Designing a nanobody against a PIN domain-containing protein

The target is a PIN domain-containing protein from Candidatus Bathyarchaeota archaeon.

Target sequence: MNGKSVYLDTSSLLKRYLEEKGSQVVDKVYEESEKGNIKAVFSIWNVGEALGVLDRYRRRNLLSSEDFDTAVKGLISESMKMSRLGSMEILPISSTSLVESWLLVLKHQIYVADALQISSSKESQCTLFLGADSKLIQAAIKEKLNAVNIETEPQDAINLLNSV

Starting nanobody, numbered sequentially along the chain: QVQLQESGGGLVQAGGSLRLSCAASGSTSGIKLMGWYRQAPGKEREFVATIVGVDITKYADSVKGRFTISRDNAKNTVYLQMNSLKPEDTAVYYCAVSRRSIVLKISDFAYWGQGTQVTVSS

All structures and binding effects described here are computational predictions, with no experimental measurement behind them.

Round 1. Replacing A with P at position 110, in the nanobody's CDR3, improves predicted binding. The alanine only grazes target E19, whereas the proline ring rests against it. The extra contact may account for the gain, and proline's restricted backbone may also steady this end of the loop. The P110 variant becomes the working design.

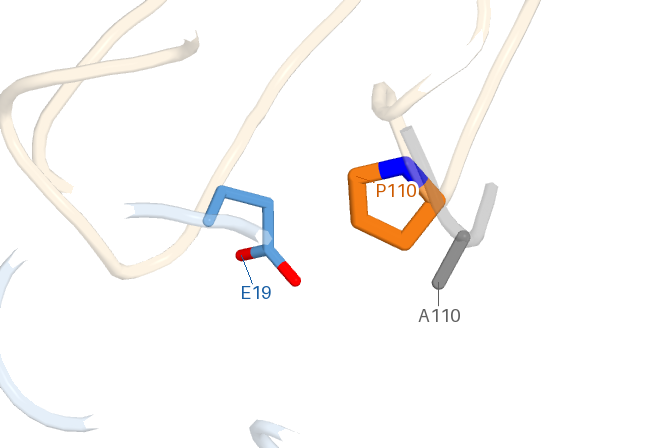
A to P at position 110 beside target E19, with the old side chain in gray, the new one in orange and the target in blue. In every panel, a dashed line is a polar contact in that particular model; only those that persist from model to model count as bonds in the text.

Round 2. With I to V at position 102, also in CDR3, predicted affinity falls sharply. The isoleucine lies against target L18, D67, T70 and A71, and its backbone hydrogen-bonds to the backbone of E19. With valine, the model cannot place the nanobody reliably, so there are no new contacts to compare. One methyl group seems to matter a good deal in the loop as it stands, perhaps because it helps seat CDR3. The working design keeps I102.

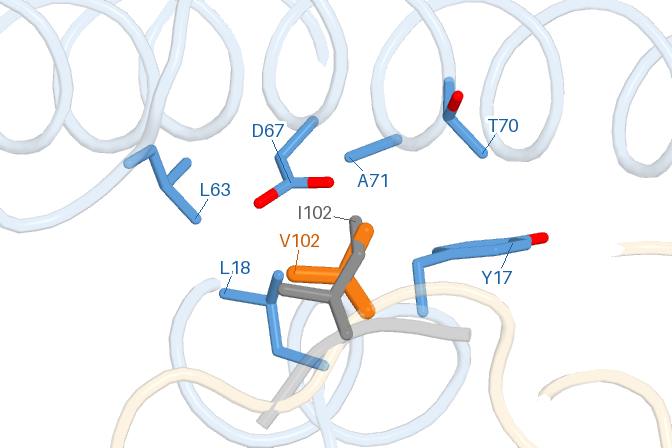
I to V at position 102, with target Y17, L18, L63, D67, T70 and A71.

Round 3. Next comes S to L at position 101 in CDR3, and computed binding goes down. The serine hardly reaches target T70, while the leucine contacts both T70 and Y17, and the backbones of binder residues 101 and 102 gain hydrogen bonds to Y17. The neighbors pay for this: binder R100 loses its hydrogen bond to the backbone of target R16, I102 leaves A71, and K32 in CDR1 comes close to the similarly charged R16. The leucine appears to shift the loop in a way that suits these neighbors poorly, and it is not kept.

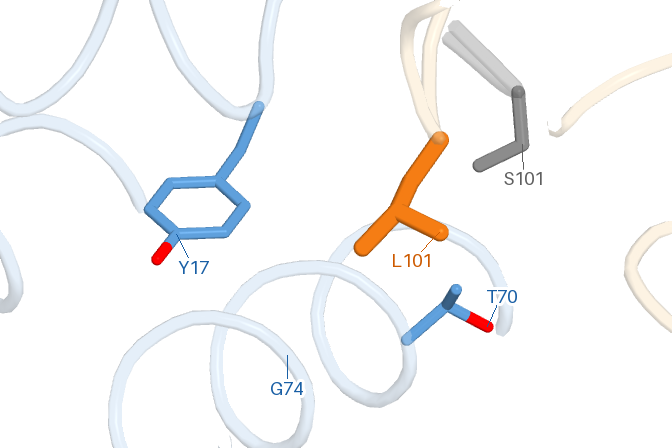
S to L at position 101, with target Y17, T70 and G74.

Round 4. The replacement I to F at position 102 gives a predicted gain. Phenylalanine keeps the contacts with target L18, D67 and A71 and reaches L63, while giving up T70 and the backbone hydrogen bond to E19. A broad nonpolar ring suits a patch lined by leucines and alanine, and covering it probably outweighs what is lost. F102 joins the working design.

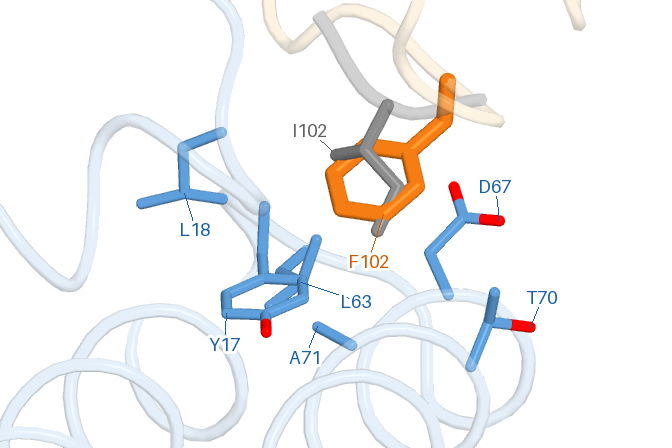
I to F at position 102, with target Y17, L18, L63, D67, T70 and A71.

Round 5. This round combines G to S at position 53, R to Q at position 100, S to L at position 101 and F to V at position 102, and predicted binding is improved. Position 53, in CDR2, makes no lasting contact with the target before or after. At position 100, arginine forms salt bridges with target E19 and D27 and hydrogen bonds to the backbone of K15 and R16. Glutamine gives these up, but lies along the target from R16 to E19 and hydrogen-bonds to D27. L101 now rests on T70. V102 leaves L63 and A71, holds L18 and D67, picks up T70, and pairs its backbone with those of Y17 and E19. Elsewhere, binder K58 settles against target D67, its salt-bridge partner, and K32 approaches R16 again.

L101 and V102 each lowered predicted binding when tried alone, so their effect depends on the rest of the loop. Perhaps the smaller residues at 100 and 102 let the backbone lie close to the target while accommodating the leucine, but no single replacement can be credited. All four are carried forward.

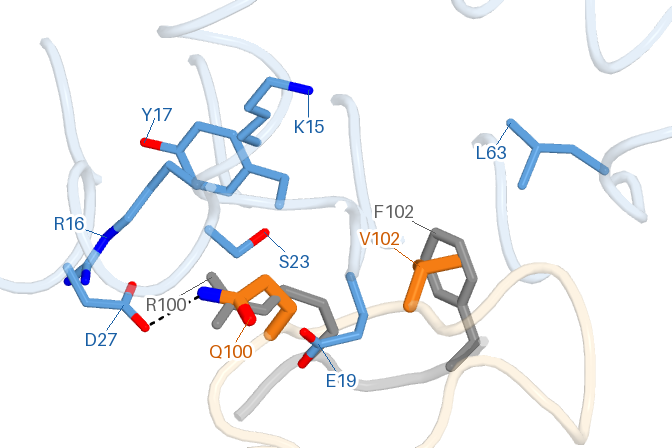
R to Q at position 100 and F to V at position 102, with target K15, R16, Y17, E19, S23, D27 and L63.

Round 6. Together, R to L at position 99, Q to N at position 100, L to M at position 104 and D to P at position 108 bring a large predicted loss. Positions 99 and 108 stay at the fringe of the interface. The shorter N100 keeps the hydrogen bond to target D27 and bonds to the backbone of K15 and R16, but no longer nestles against R16 and Y17. M104 retains the leucine's contacts with target Y57 and L63 and adds L18 and E20. Binder S107 gains a hydrogen bond to the backbone of E19, while K58 eases away from D67. These contacts do not explain so large a drop, though the proline might distort CDR3. None of the replacements is kept.

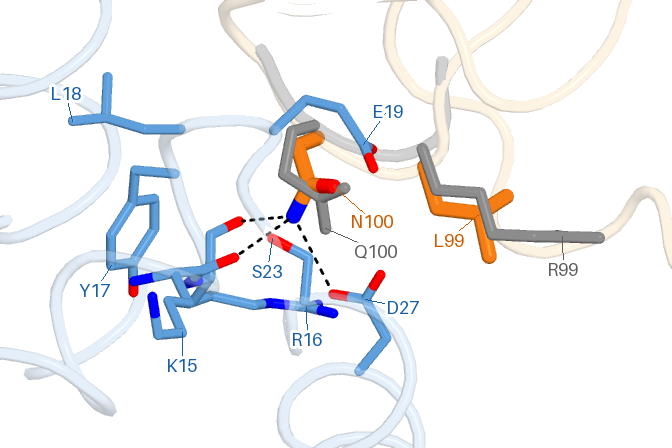
Q to N at position 100 and R to L at position 99, with target K15, R16, Y17, L18, E19, S23 and D27.

Round 7. After V to K at position 54, in CDR2, predicted binding is essentially unchanged. Neither side chain engages the target steadily, so the new charge has no partner there. Binder K58 loses its close fit against target D67 but keeps the salt bridge, which suggests that the close fit matters little. The working design stays as it is.

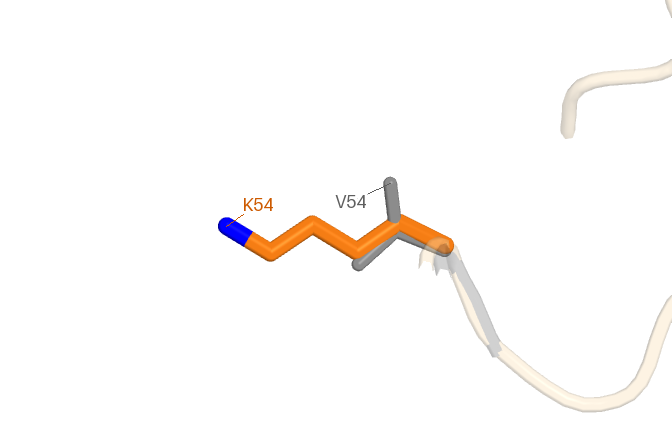
V to K at position 54, with no target residue near enough to be drawn.

Round 8. Changing I to V at position 106 leaves predicted affinity about the same. Although this residue belongs to CDR3, it makes no persistent contact with the target in either form. This is the same chemical change as in round 2, and the contrast shows how much the cost of a methyl group depends on where it sits. I106 is retained.

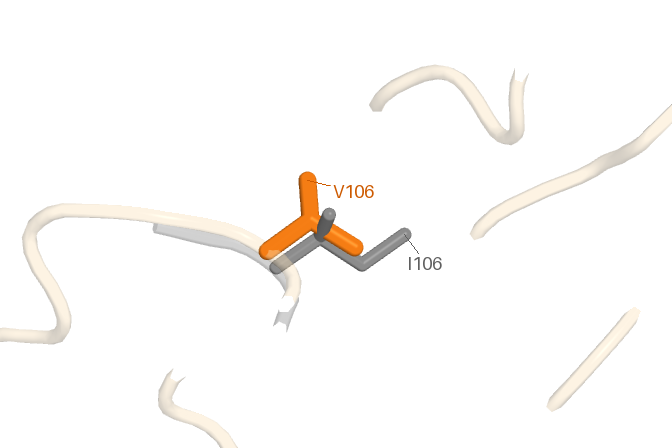
I to V at position 106, with no target residue near enough to be drawn.

Round 9. With V to R at position 102, the nanobody is much less likely to bind, by the model. Valine fits against target L18, D67 and T70, with its backbone bonded to Y17 and E19, whereas the arginine variant has no dependable modelled position on the target. D67 might look like a partner for a positive charge, but the surrounding patch is largely nonpolar, and a long charged side chain is probably hard to bury there. V102 stays.

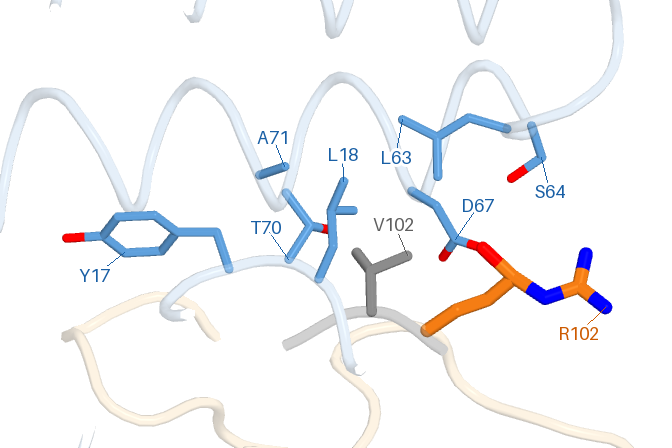
V to R at position 102, with target Y17, L18, L63, S64, D67, T70 and A71.

Round 10. The replacements are Q to R at position 100, V to I at position 102, D to N at position 108 and P to Q at position 110, and computed binding drops steeply. In the working design, Q100 and V102 hold the target stretch around L18, P110 leans on E19, and D108 just brushes it. The variant yields no trustworthy arrangement of the complex. It restores the R100, L101 and I102 combination that fared poorly in round 3 and removes the proline gained in round 1. Either could contribute, but their effects cannot be separated, and the set is dropped.

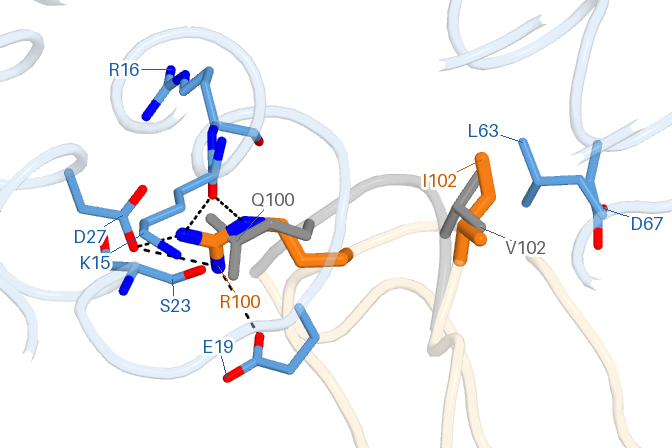
Q to R at position 100 and V to I at position 102, with target K15, R16, E19, S23, D27, L63 and D67.

Round 11. Predicted affinity falls with L to R at position 101. The leucine sits on target T70, while the arginine leaves it, runs past Y17 and G74 and forms a salt bridge with E78. Binder I56 now touches T70, and V102 reaches A71. However, the new positive charge also lies near target R16, and that repulsion, with the loss of the leucine's contact, may outweigh the salt bridge. The working design keeps L101.

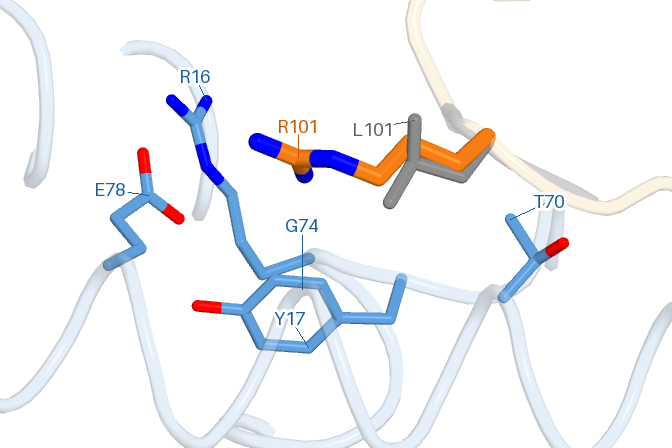
L to R at position 101, with target R16, Y17, T70, G74 and E78.

Round 12. Combining K to M at position 32, I to V at position 56, V to I at position 102 and D to E at position 108 reduces predicted binding. M32 removes the like-charge pairing with target R16 and makes no steady contact of its own. V56, in CDR2, meets T70 more fully than the isoleucine does, and binder L101 gains contact with Y17. I102 has the same partners as valine, and position 108 remains marginal. These changes look neutral or helpful, so the contacts leave the loss unexplained. The working design is unaltered.

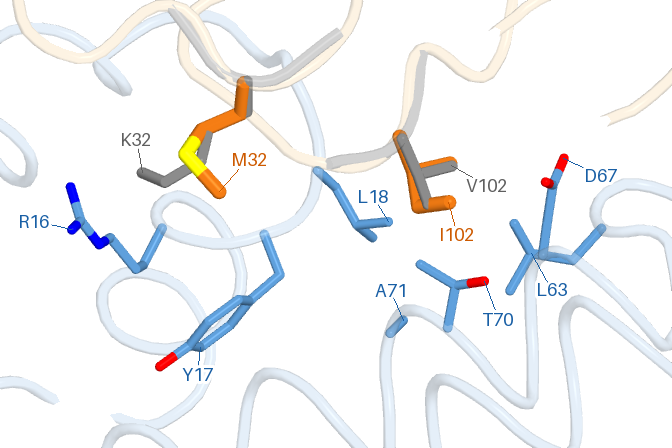
V to I at position 102 and K to M at position 32, with target R16, Y17, L18, L63, D67, T70 and A71.

Round 13. With K to R at position 58, S to T at position 98, L to Y at position 101 and L to I at position 104, predicted binding is greatly reduced. R58 preserves the salt bridge to target D67 and also touches E66, and T98 preserves the hydrogen bond to E19. Y101 leaves T70 for Y17, G74 and E78, hydrogen-bonding to E78 and, through its backbone, to Y17. Binder I56 gains contact with T70, R99 with D27, and Q100 with the backbone of K15. On the other side, I104 holds L63 but loses Y57, and binder V103 and P110 both come off E19. The loop may be drawn toward E78 at the expense of its grip around E19, though no one replacement can be blamed. All are discarded.

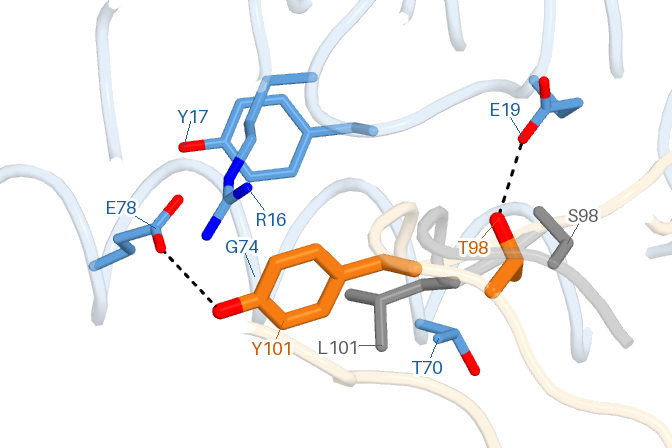
L to Y at position 101 and S to T at position 98, with target R16, Y17, E19, T70, G74 and E78.

Round 14. For Q to E at position 100, computed binding goes down by a wide margin. Glutamate still lies along target R16, L18 and E19 and touches S23, but it loses Y17 and the hydrogen bond to D27. The two side chains are nearly the same shape, so charge is the likely cause: an amide that can donate a hydrogen bond becomes a carboxylate beside the acidic E19 and D27. Q100 is retained.

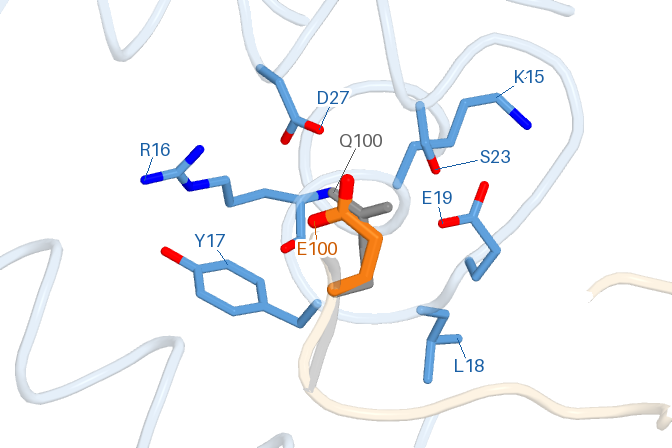
Q to E at position 100, with target K15, R16, Y17, L18, E19, S23 and D27.

Round 15. Replacing S with R at position 98, in CDR3, produces a large predicted loss. The serine hydrogen-bonds to target E19, and with arginine the model finds no convincing way to seat the nanobody. Although the charge complements E19, binder Q100, V103 and P110 already surround that residue, and there is probably no room for so long a side chain. S98 stays.

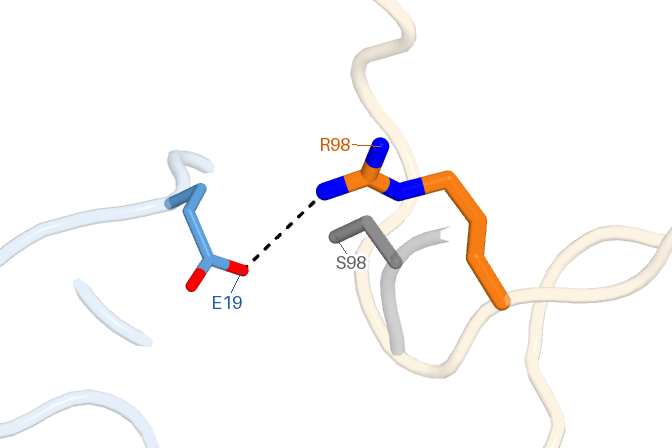
S to R at position 98, with target E19.

The best design overall is the one from round 5, which has a confidently modelled interface and far better predicted binding than the start. It carries G to S at position 53, R to Q at position 100, S to L at position 101, I to V at position 102 and A to P at position 110.

Final nanobody: QVQLQESGGGLVQAGGSLRLSCAASGSTSGIKLMGWYRQAPGKEREFVATIVSVDITKYADSVKGRFTISRDNAKNTVYLQMNSLKPEDTAVYYCAVSRQLVVLKISDFPYWGQGTQVTVSS

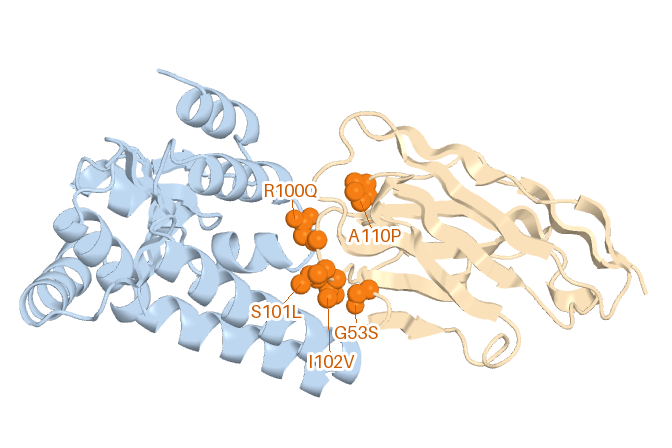
The final complex, with the target in pale blue, the nanobody in pale orange and the side chains that differ from the start as orange spheres.

Against this target, the predictions favor a CDR3 that lies closely along target R16 to E19 and pairs its backbone with Y17 and E19. Around E19, they favor a small hydrogen-bonding serine at binder position 98, with V103 and P110 alongside. Position 100 needs a hydrogen-bond donor for target D27, which is glutamine in the best design. Position 102 needs a nonpolar side chain against L18, and its best size depends on its neighbors: phenylalanine does well beside R100 and S101, and valine beside Q100 and L101, so these positions should be chosen together. The interface is completed by binder L101 on target T70, L104 on Y57 and L63, and K58 in a salt bridge with D67, while the replacements tried at 54 and 106 make little difference.

The predictions argue against a negative charge at position 100 and against arginine at 98, 101 or 102, even with an acidic target residue nearby. They also give no support to reaching for target E78 from position 101, or to adding contacts at the edge of the site while loosening those around E19.